# Reading a nanobody interface on a Spo0E family phosphatase

An aspartate projects from a helix of the target, a Spo0E family aspartyl-phosphate phosphatase from *Blautia producta*, and the starting nanobody curls the backbone of a loop around it. Every structure here is a computational prediction, and so is every conclusion about binding.

Target sequence: MFPYAYRTQQEEEAERTRSVAMRDKELEIRIEDARQRLDRAITEKRGMQTIMALSQILDRLIEEHICINQNNAELVG

Starting nanobody: QVQLVESGGGLVQAEGSLRLSCLVSGDTSGMLAMGWYRQAPGKQREFVARIALAGMTKYADSVRGRFTISKDNSKKTLYLQMGSLQPEDTAVYYCRLYLRRSYWGQGTQVTVSS

Folding the sequences together gives this model.
Amino acid sequence: MFPYAYRTQQEEEAERTRSVAMRDKELEIRIEDARQRLDRAITEKRGMQTIMALSQILDRLIEEHICINQNNAELVG
Amino acid sequence: QVQLVESGGGLVQAEGSLRLSCLVSGDTSGMLAMGWYRQAPGKQREFVARIALAGMTKYADSVRGRFTISKDNSKKTLYLQMGSLQPEDTAVYYCRLYLRRSYWGQGTQVTVSS
Repeated sequence: MFPYAYRTQQEEEAERTRSVAMRDKELEIRIEDARQRLDRAITEKRGMQTIMALSQILDRLIEEHICINQNNAELVG
Repeated sequence: QVQLVESGGGLVQAEGSLRLSCLVSGDTSGMLAMGWYRQAPGKQREFVARIALAGMTKYADSVRGRFTISKDNSKKTLYLQMGSLQPEDTAVYYCRLYLRRSYWGQGTQVTVSS
């Protein structure tokens, strides 16, 4: 008997669903922070290299968020 | 209320070019990205291209190097420049806006004849 090392398929699927939801919420927070940092850099005229770096950070987070929302719909199915 | 209206589709011969437009109206506050999808008869809708808020682009492998996504924020318009078109590109092309939820346009037909 291996109760510590074994989980049912239902428990594993529920854990994945909760993990995706937590990741989605974390990404929303990071996206808003990245957007604010980019907006400040533009307003403060911090230079093109800085603005480009902040733009890439924002858009990479956006891409990850989009991927999670598409995969979440497929995983729940 | 957000609405997306595609235009620019039509019939074109192989190796030809088309430019699709997607006019966005309504409140787009909080928009994350815009993109194009397509659905050929009897197939599932597939990703074509996306442009994120600050301009990063992504393309499906099947269109990379032939299609270019762009946007004009002042005109609230998303574009897809399609070059080197092949019969396999025949599909209904849909504009998608990624906000808190996704919004879709009605689609525009692209038909590429040999």

Numbering runs sequentially along each chain, without an antibody numbering scheme. The aspartate is the target's D59, which hydrogen bonds to the backbone of binder residues 53 to 56 in CDR2. Further along the helix, the binder's L32 rests on the target's I62, its R50 forms a salt bridge with E63, and its Y98 lies against I66.

Every substitution is in the binder. Each mutant is built from and compared with the current lead, initially the starting nanobody.

## CDR1 and CDR2 along the helix face

The first mutant, A52→L, is expected to reduce affinity. Like alanine, leucine touches the target's D59, but it finds no new partner. Meanwhile the binder's L53 loses its backbone hydrogen bond to D59, and its M56 leaves the target's R60. In these surroundings, the added bulk seems to disturb the loop.

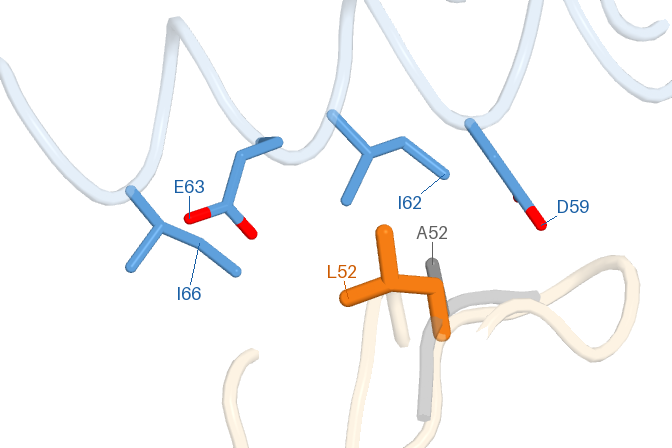
A52→L near the target's D59, I62, E63 and I66, with the old side chain gray, the new one orange and target residues blue. Only one of the repeated predictions is pictured each time, with dashes for its possible hydrogen bonds; the discussion ignores those that don't recur across predictions.

With L32→I, A54→V and Y98→F together, the modelled interaction gets much weaker. No reliable binding arrangement emerges. The original residues meet the target's I62, S55 and D59, and I66, respectively. The substitutions look mild, but valine adds branching to a close-fitting turn, which may matter.

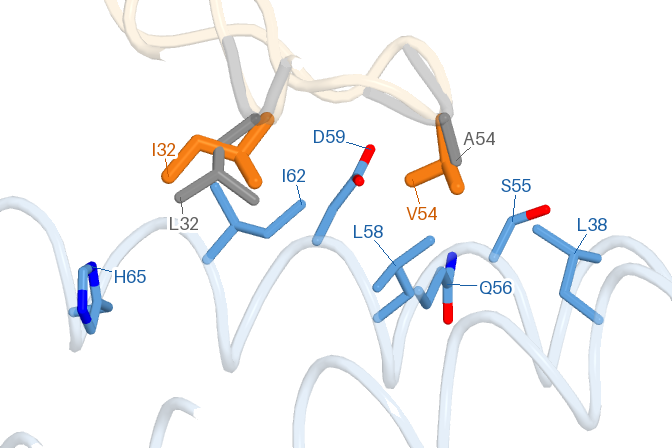
L32→I and A54→V, overlaid on the lead's pose, near the target's S55, D59 and I62.

Combining L32→W, R50→I and G55→R is predicted to be severely damaging. The model cannot place this binder with confidence. Tryptophan needs more room beside the target's I62, isoleucine cannot form a salt bridge with E63, and arginine replaces a flexible glycine next to D59. Any of these could contribute.

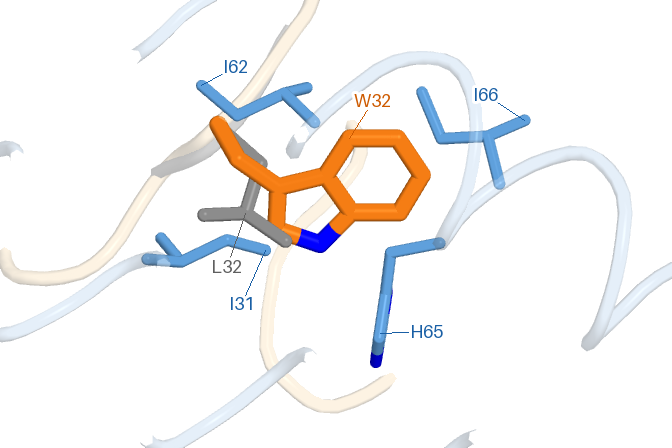
L32→W, overlaid on the lead's pose, near the target's I31, I62, H65 and I66.

The mutant with L32→A, A54→L and Y98→R is predicted to bind far more weakly. Its position on the target is uncertain. Plausibly, alanine covers too little of the target's I62, leucine crowds the turn near S55, and charged arginine is a poor partner for nonpolar I66.

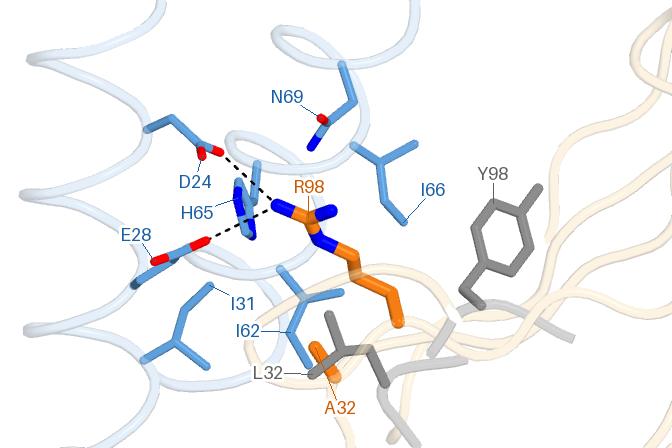
Y98→R and L32→A, with the target's E28, I31, I62, H65 and I66.

L32→N, R50→T and L53→N are expected to reduce affinity sharply. The prediction settles on no convincing complex. Small polar groups replace leucines that cover the target's L58 and I62, and the charge facing E63 disappears, so the binder probably loses both nonpolar burial and electrostatic attraction.

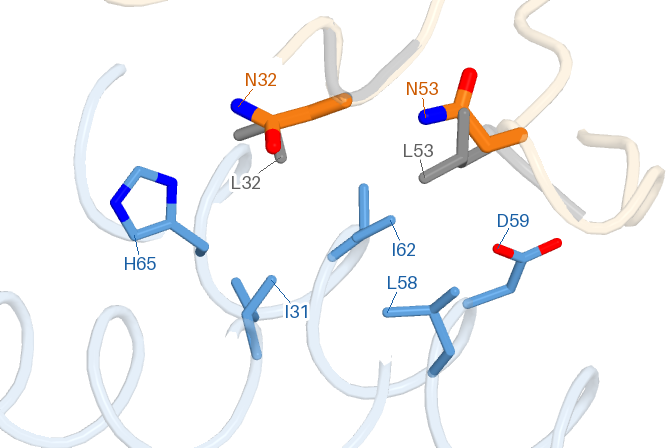
L32→N and L53→N, overlaid on the lead's pose, near the target's L58, D59 and I62.

Together, L32→I, R50→K and A52→L are predicted to be advantageous, and this mutant becomes the current lead. The binder's I32 stays on the target's I62, while K50 keeps the salt bridge to E63 and trades contact with I66 for the terminal G77. L52 now spans the target's D59, I62 and E63. The binder's framework residues Y37 and F47 also reach G77, and its L53 meets the target's R35.

A52→L alone is unfavorable, so its value appears to depend on its neighbors. Perhaps the slimmer lysine leaves it room, though no mutant isolates that effect.

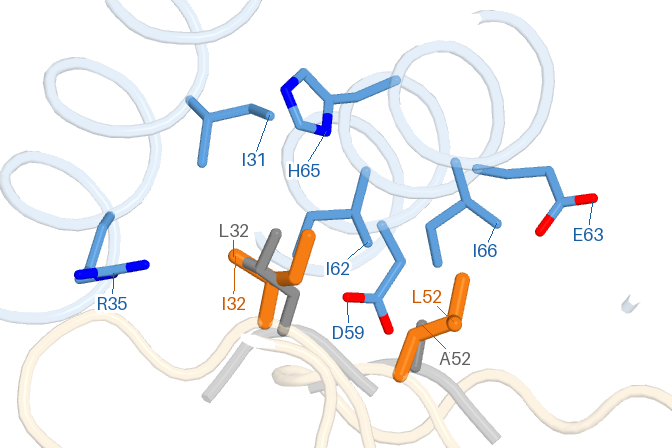
L32→I and A52→L among the target's D59, I62, E63, H65 and I66.

## The CDR2 tip, between R35 and S55

When A54→G is made in this lead, the modelled interaction gets weaker. Glycine keeps the backbone hydrogen bond to the target's D59 but gives up alanine's contact with S55. The binder's M31 gains a backbone hydrogen bond to the target's R35, yet its Y37 and F47 lose contacts with the target's tail at L75 and G77. Removing a methyl group may slightly alter how the whole binder sits.

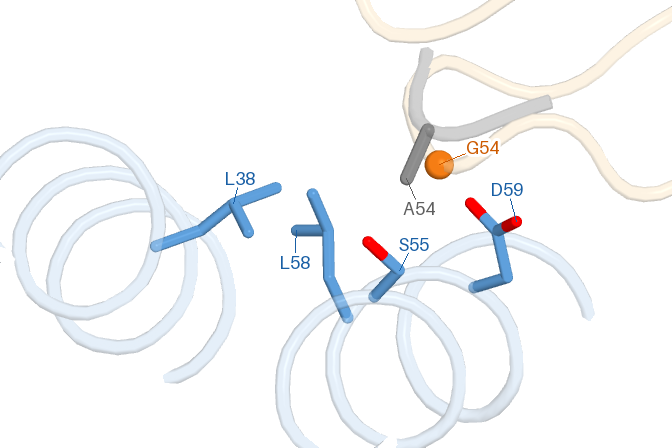
A54→G beside the target's L38, S55, L58 and D59.

L53→Q is predicted to be highly damaging on its own. Leucine lies against the target's R35, L58 and I62, whereas glutamine yields no dependable model of the complex. This largely nonpolar patch probably needs a hydrophobic partner, since burying an amide is costly without suitable hydrogen bonds.

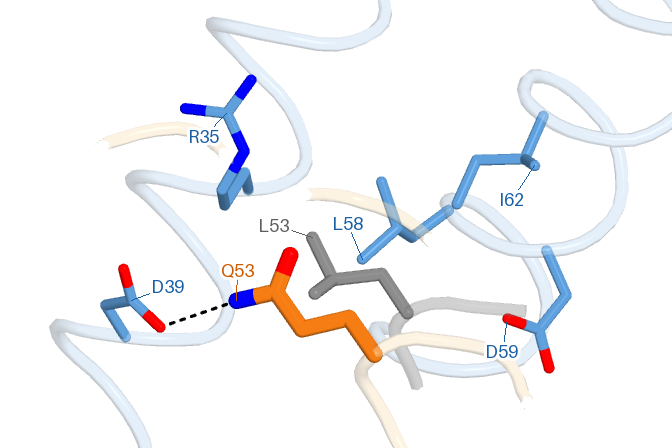
L53→Q near the target's R35, D39, L58, D59 and I62.

A mutant carrying I32→L, A33→G and L53→Y is predicted to bind more tightly, and it takes over as the current lead. Y53 gives up leucine's contact with the target's I62 and its backbone bond to D59, but lies across R35, L38, D39 and L58 and hydrogen bonds to D39. A nonpolar ring with a polar tip seems well suited to this mixed surface.

The restored L32 touches the target's H65 as well as I62. G33 makes no lasting contact, where alanine only grazed I66. The binder's G30 and M31 gain backbone hydrogen bonds to the target's R35, and its R96 bonds to the backbone of Q70. The credit belongs to the set of substitutions.

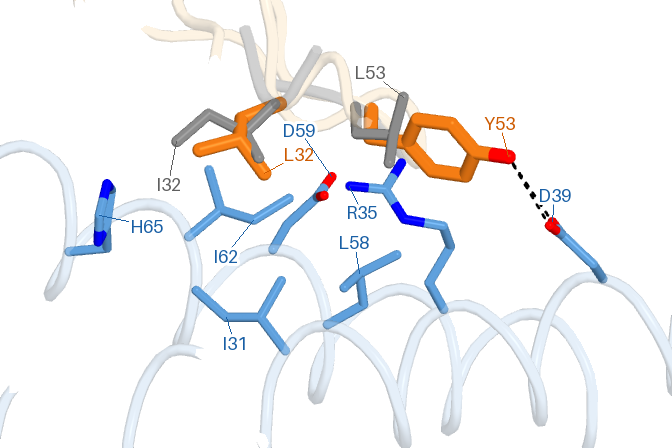
L53→Y and I32→L, with the target's R35, D39, L58, I62 and H65.

## CDR3, the target's tail and the central contacts

L52→V, Y98→D and R100→Q are expected to reduce affinity greatly. Valine only brushes the target's S55 and D59, where leucine covered D59, I62 and E63. Aspartate at 98 touches I62 in place of tyrosine's contacts with I66 and G77, and glutamine at 100 loses a salt bridge to the target's E28.

The binder shifts, and CDR1 loses its bonds to the target's R35. New salt bridges join the binder's K50 and K58 to D59, and its R96 to E63, but apparently cannot make up for the lost fit.

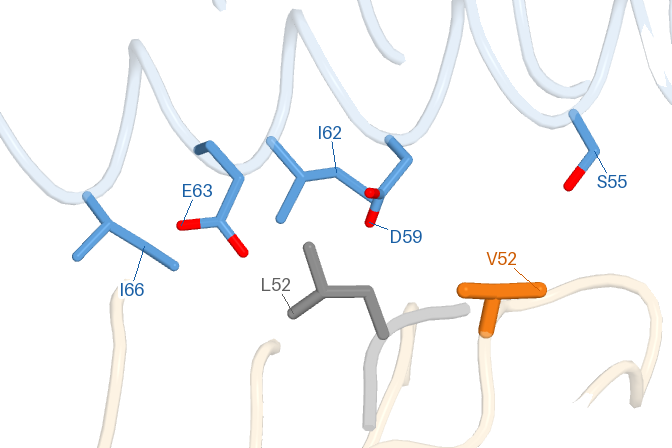
L52→V near the target's S55, D59, I62, E63 and I66.

For K50→Y, R96→K and S102→Q, the modelled interaction gets weaker. Tyrosine hydrogen bonds to the target's E63 but loses lysine's salt bridge and its hold on G77. K96 and Q102 make no steady contacts, whereas R96 bonded to the target's Q70 and N71, and S102 to Q70. The binder's Y37 also lets go of L75 and V76 in the tail. Keeping the charge at 96 does not preserve its hydrogen bonds here.

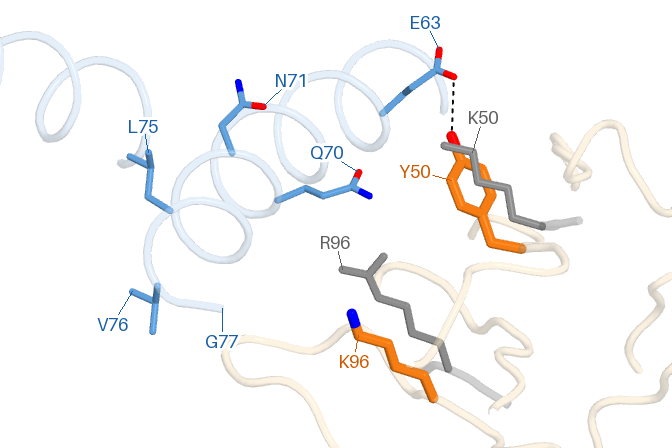
R96→K and K50→Y, with the target's E63, Q70, N71 and tail residues L75 to G77.

The combination of L32→F, L52→R and Y53→K is predicted to bind much more weakly. No trustworthy complex is found. Arginine brings a charge to a position against the target's nonpolar I62, lysine replaces the ring beside positively charged R35, and phenylalanine may crowd I62 and H65. Their separate effects are unknown.

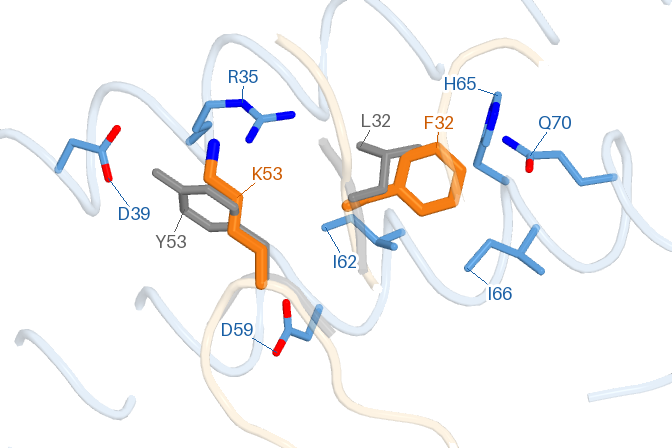
Y53→K and L32→F, overlaid on the lead's pose, near the target's R35, D39, I62 and H65.

## The turn around D59

Made in the lead that carries Y53, A54→G is expected to enhance affinity, and this mutant becomes the current lead. Glycine retains the backbone hydrogen bond to the target's D59 and replaces alanine's side-chain contact with S55 by a backbone hydrogen bond. This time the tail contacts survive.

The same substitution is unfavorable in the earlier lead, which differs only at binder positions 32, 33 and 53. Y53 may hold the loop so that glycine can approach S55 more closely.

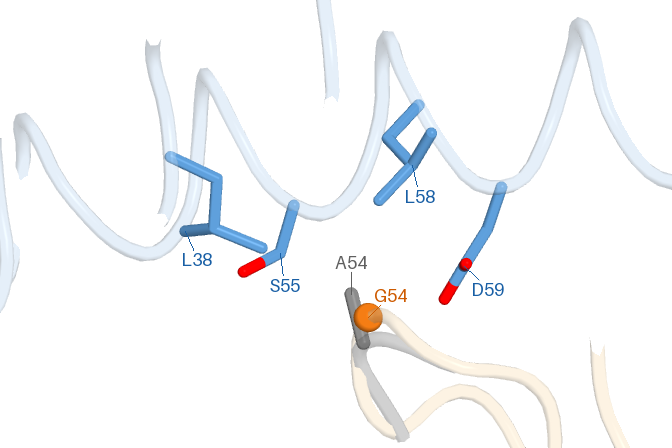
A54→G next to the target's L38, S55, L58 and D59.

L52→D, G54→F and R101→G are predicted to be very damaging. The binder's placement becomes unreliable. Aspartate at 52 would face the target's acidic D59 and E63, and phenylalanine would need space where the backbone meets S55. The binder's R101 only grazes Q70, so repulsion and crowding in CDR2 are the likelier causes.

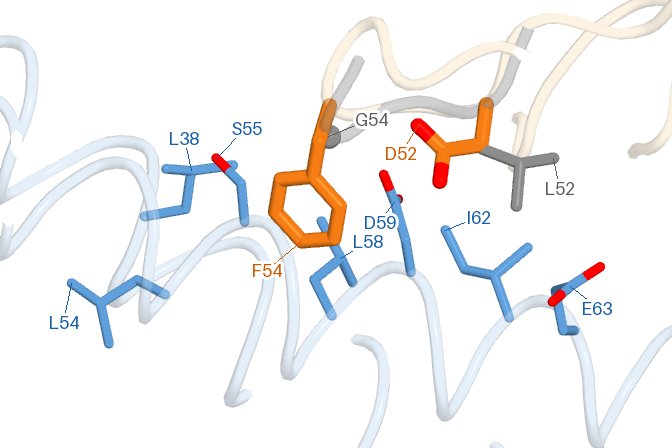
G54→F and L52→D, overlaid on the lead's pose, near the target's S55, D59, I62 and E63.

By itself, G55→R is expected to reduce affinity. Arginine might seem a natural partner for the target's D59, but it scarcely touches it, and glycine's backbone hydrogen bond is lost. At the tail, the binder's Q44 and F47 gain contacts with E74 and V76, while its Y37 loses a hydrogen bond to V76. The turn probably needs a backbone shape that glycine adopts most easily.

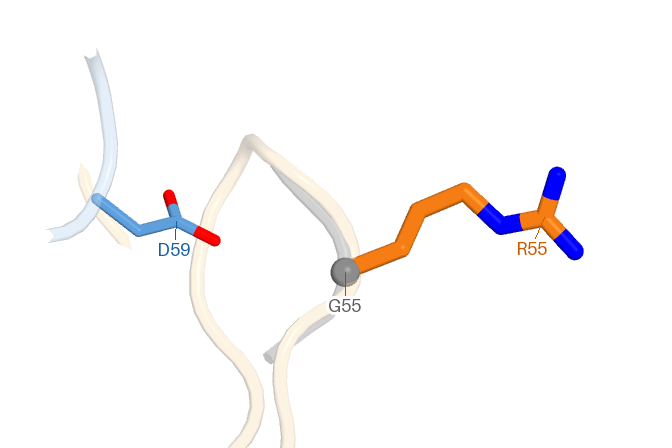
G55→R beside the target's D59.

The G54→S mutant is predicted to bind more weakly. Serine hydrogen bonds to the target's D59, but the bond to S55 disappears. The binder's G55 and M56 lose their backbone bonds to D59, and its Y37 loses the bond to V76. Even a small hydroxyl group seems able to disrupt the loop's grip on the carboxylate.

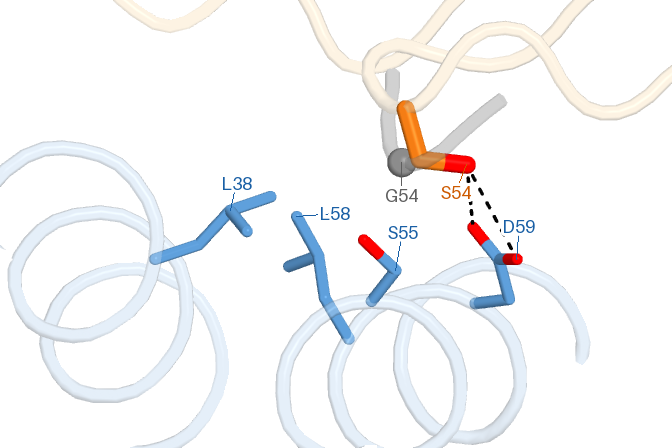
G54→S near the target's L38, S55, L58 and D59.

With G55→R, R96→F and R100→Q, the modelled interaction gets far weaker. R55 has no stable contact with the target. F96 merely skims I66 and cannot reproduce arginine's bonds to Q70 and N71, while the backbone at 100 switches from Q70 to H65. The binder shifts, bringing its Y98 onto the target's I62 and H65 and taking its Y37 off the tail. The loss exceeds that of G55→R alone, suggesting that the CDR3 substitutions add to it.

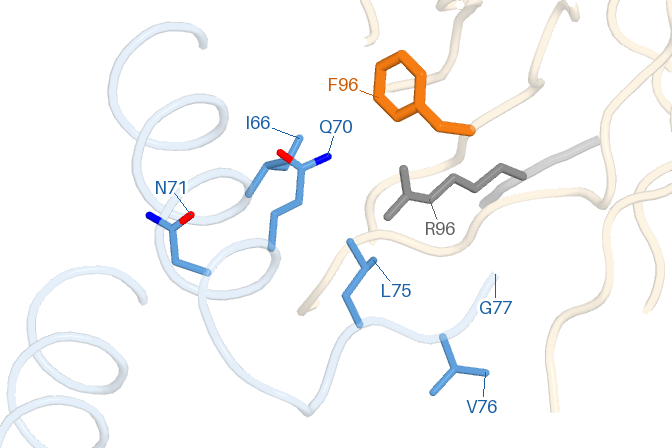
R96→F, with the target's I66, Q70, N71 and tail residues L75 to G77.

## What this target wants from a binder

The best design carries A33→G, R50→K, A52→L, L53→Y and A54→G. It is predicted to bind far more tightly than the starting nanobody, with a confidently modelled interface.

Final nanobody: QVQLVESGGGLVQAEGSLRLSCLVSGDTSGMLGMGWYRQAPGKQREFVAKILYGGMTKYADSVRGRFTISKDNSKKTLYLQMGSLQPEDTAVYYCRLYLRRSYWGQGTQVTVSS

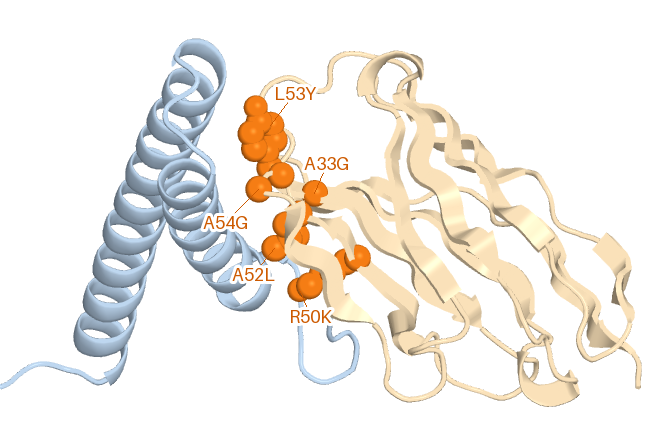
The whole final complex, with the target pale blue, the binder pale orange and side chains that differ from the start as orange spheres.

The predictions favor a compact turn that presents backbone to the target's D59. That means glycine at binder position 55 and, with Y53 in place, at 54 too. Around the target's I62 they favor leucines at 32 and 52, with lysine at 50 pairing with E63. Tyrosine at 53 covers the target's R35, L38 and L58 and bonds to D39.

At the other end of the site, the favored design keeps Y98 on the target's I66, and R96 and S102 hydrogen bonded to Q70. Its framework residues Y37, F47 and W104 hold the target's tail.

The predictions argue against larger side chains at 54 and 55, polar amides at 53, and combinations that put a charge at 52 or 98 or remove one from 50. They also suggest reassessing a substitution whenever its neighbors change, as A52→L and A54→G each appear in both an unfavorable and a favorable mutant.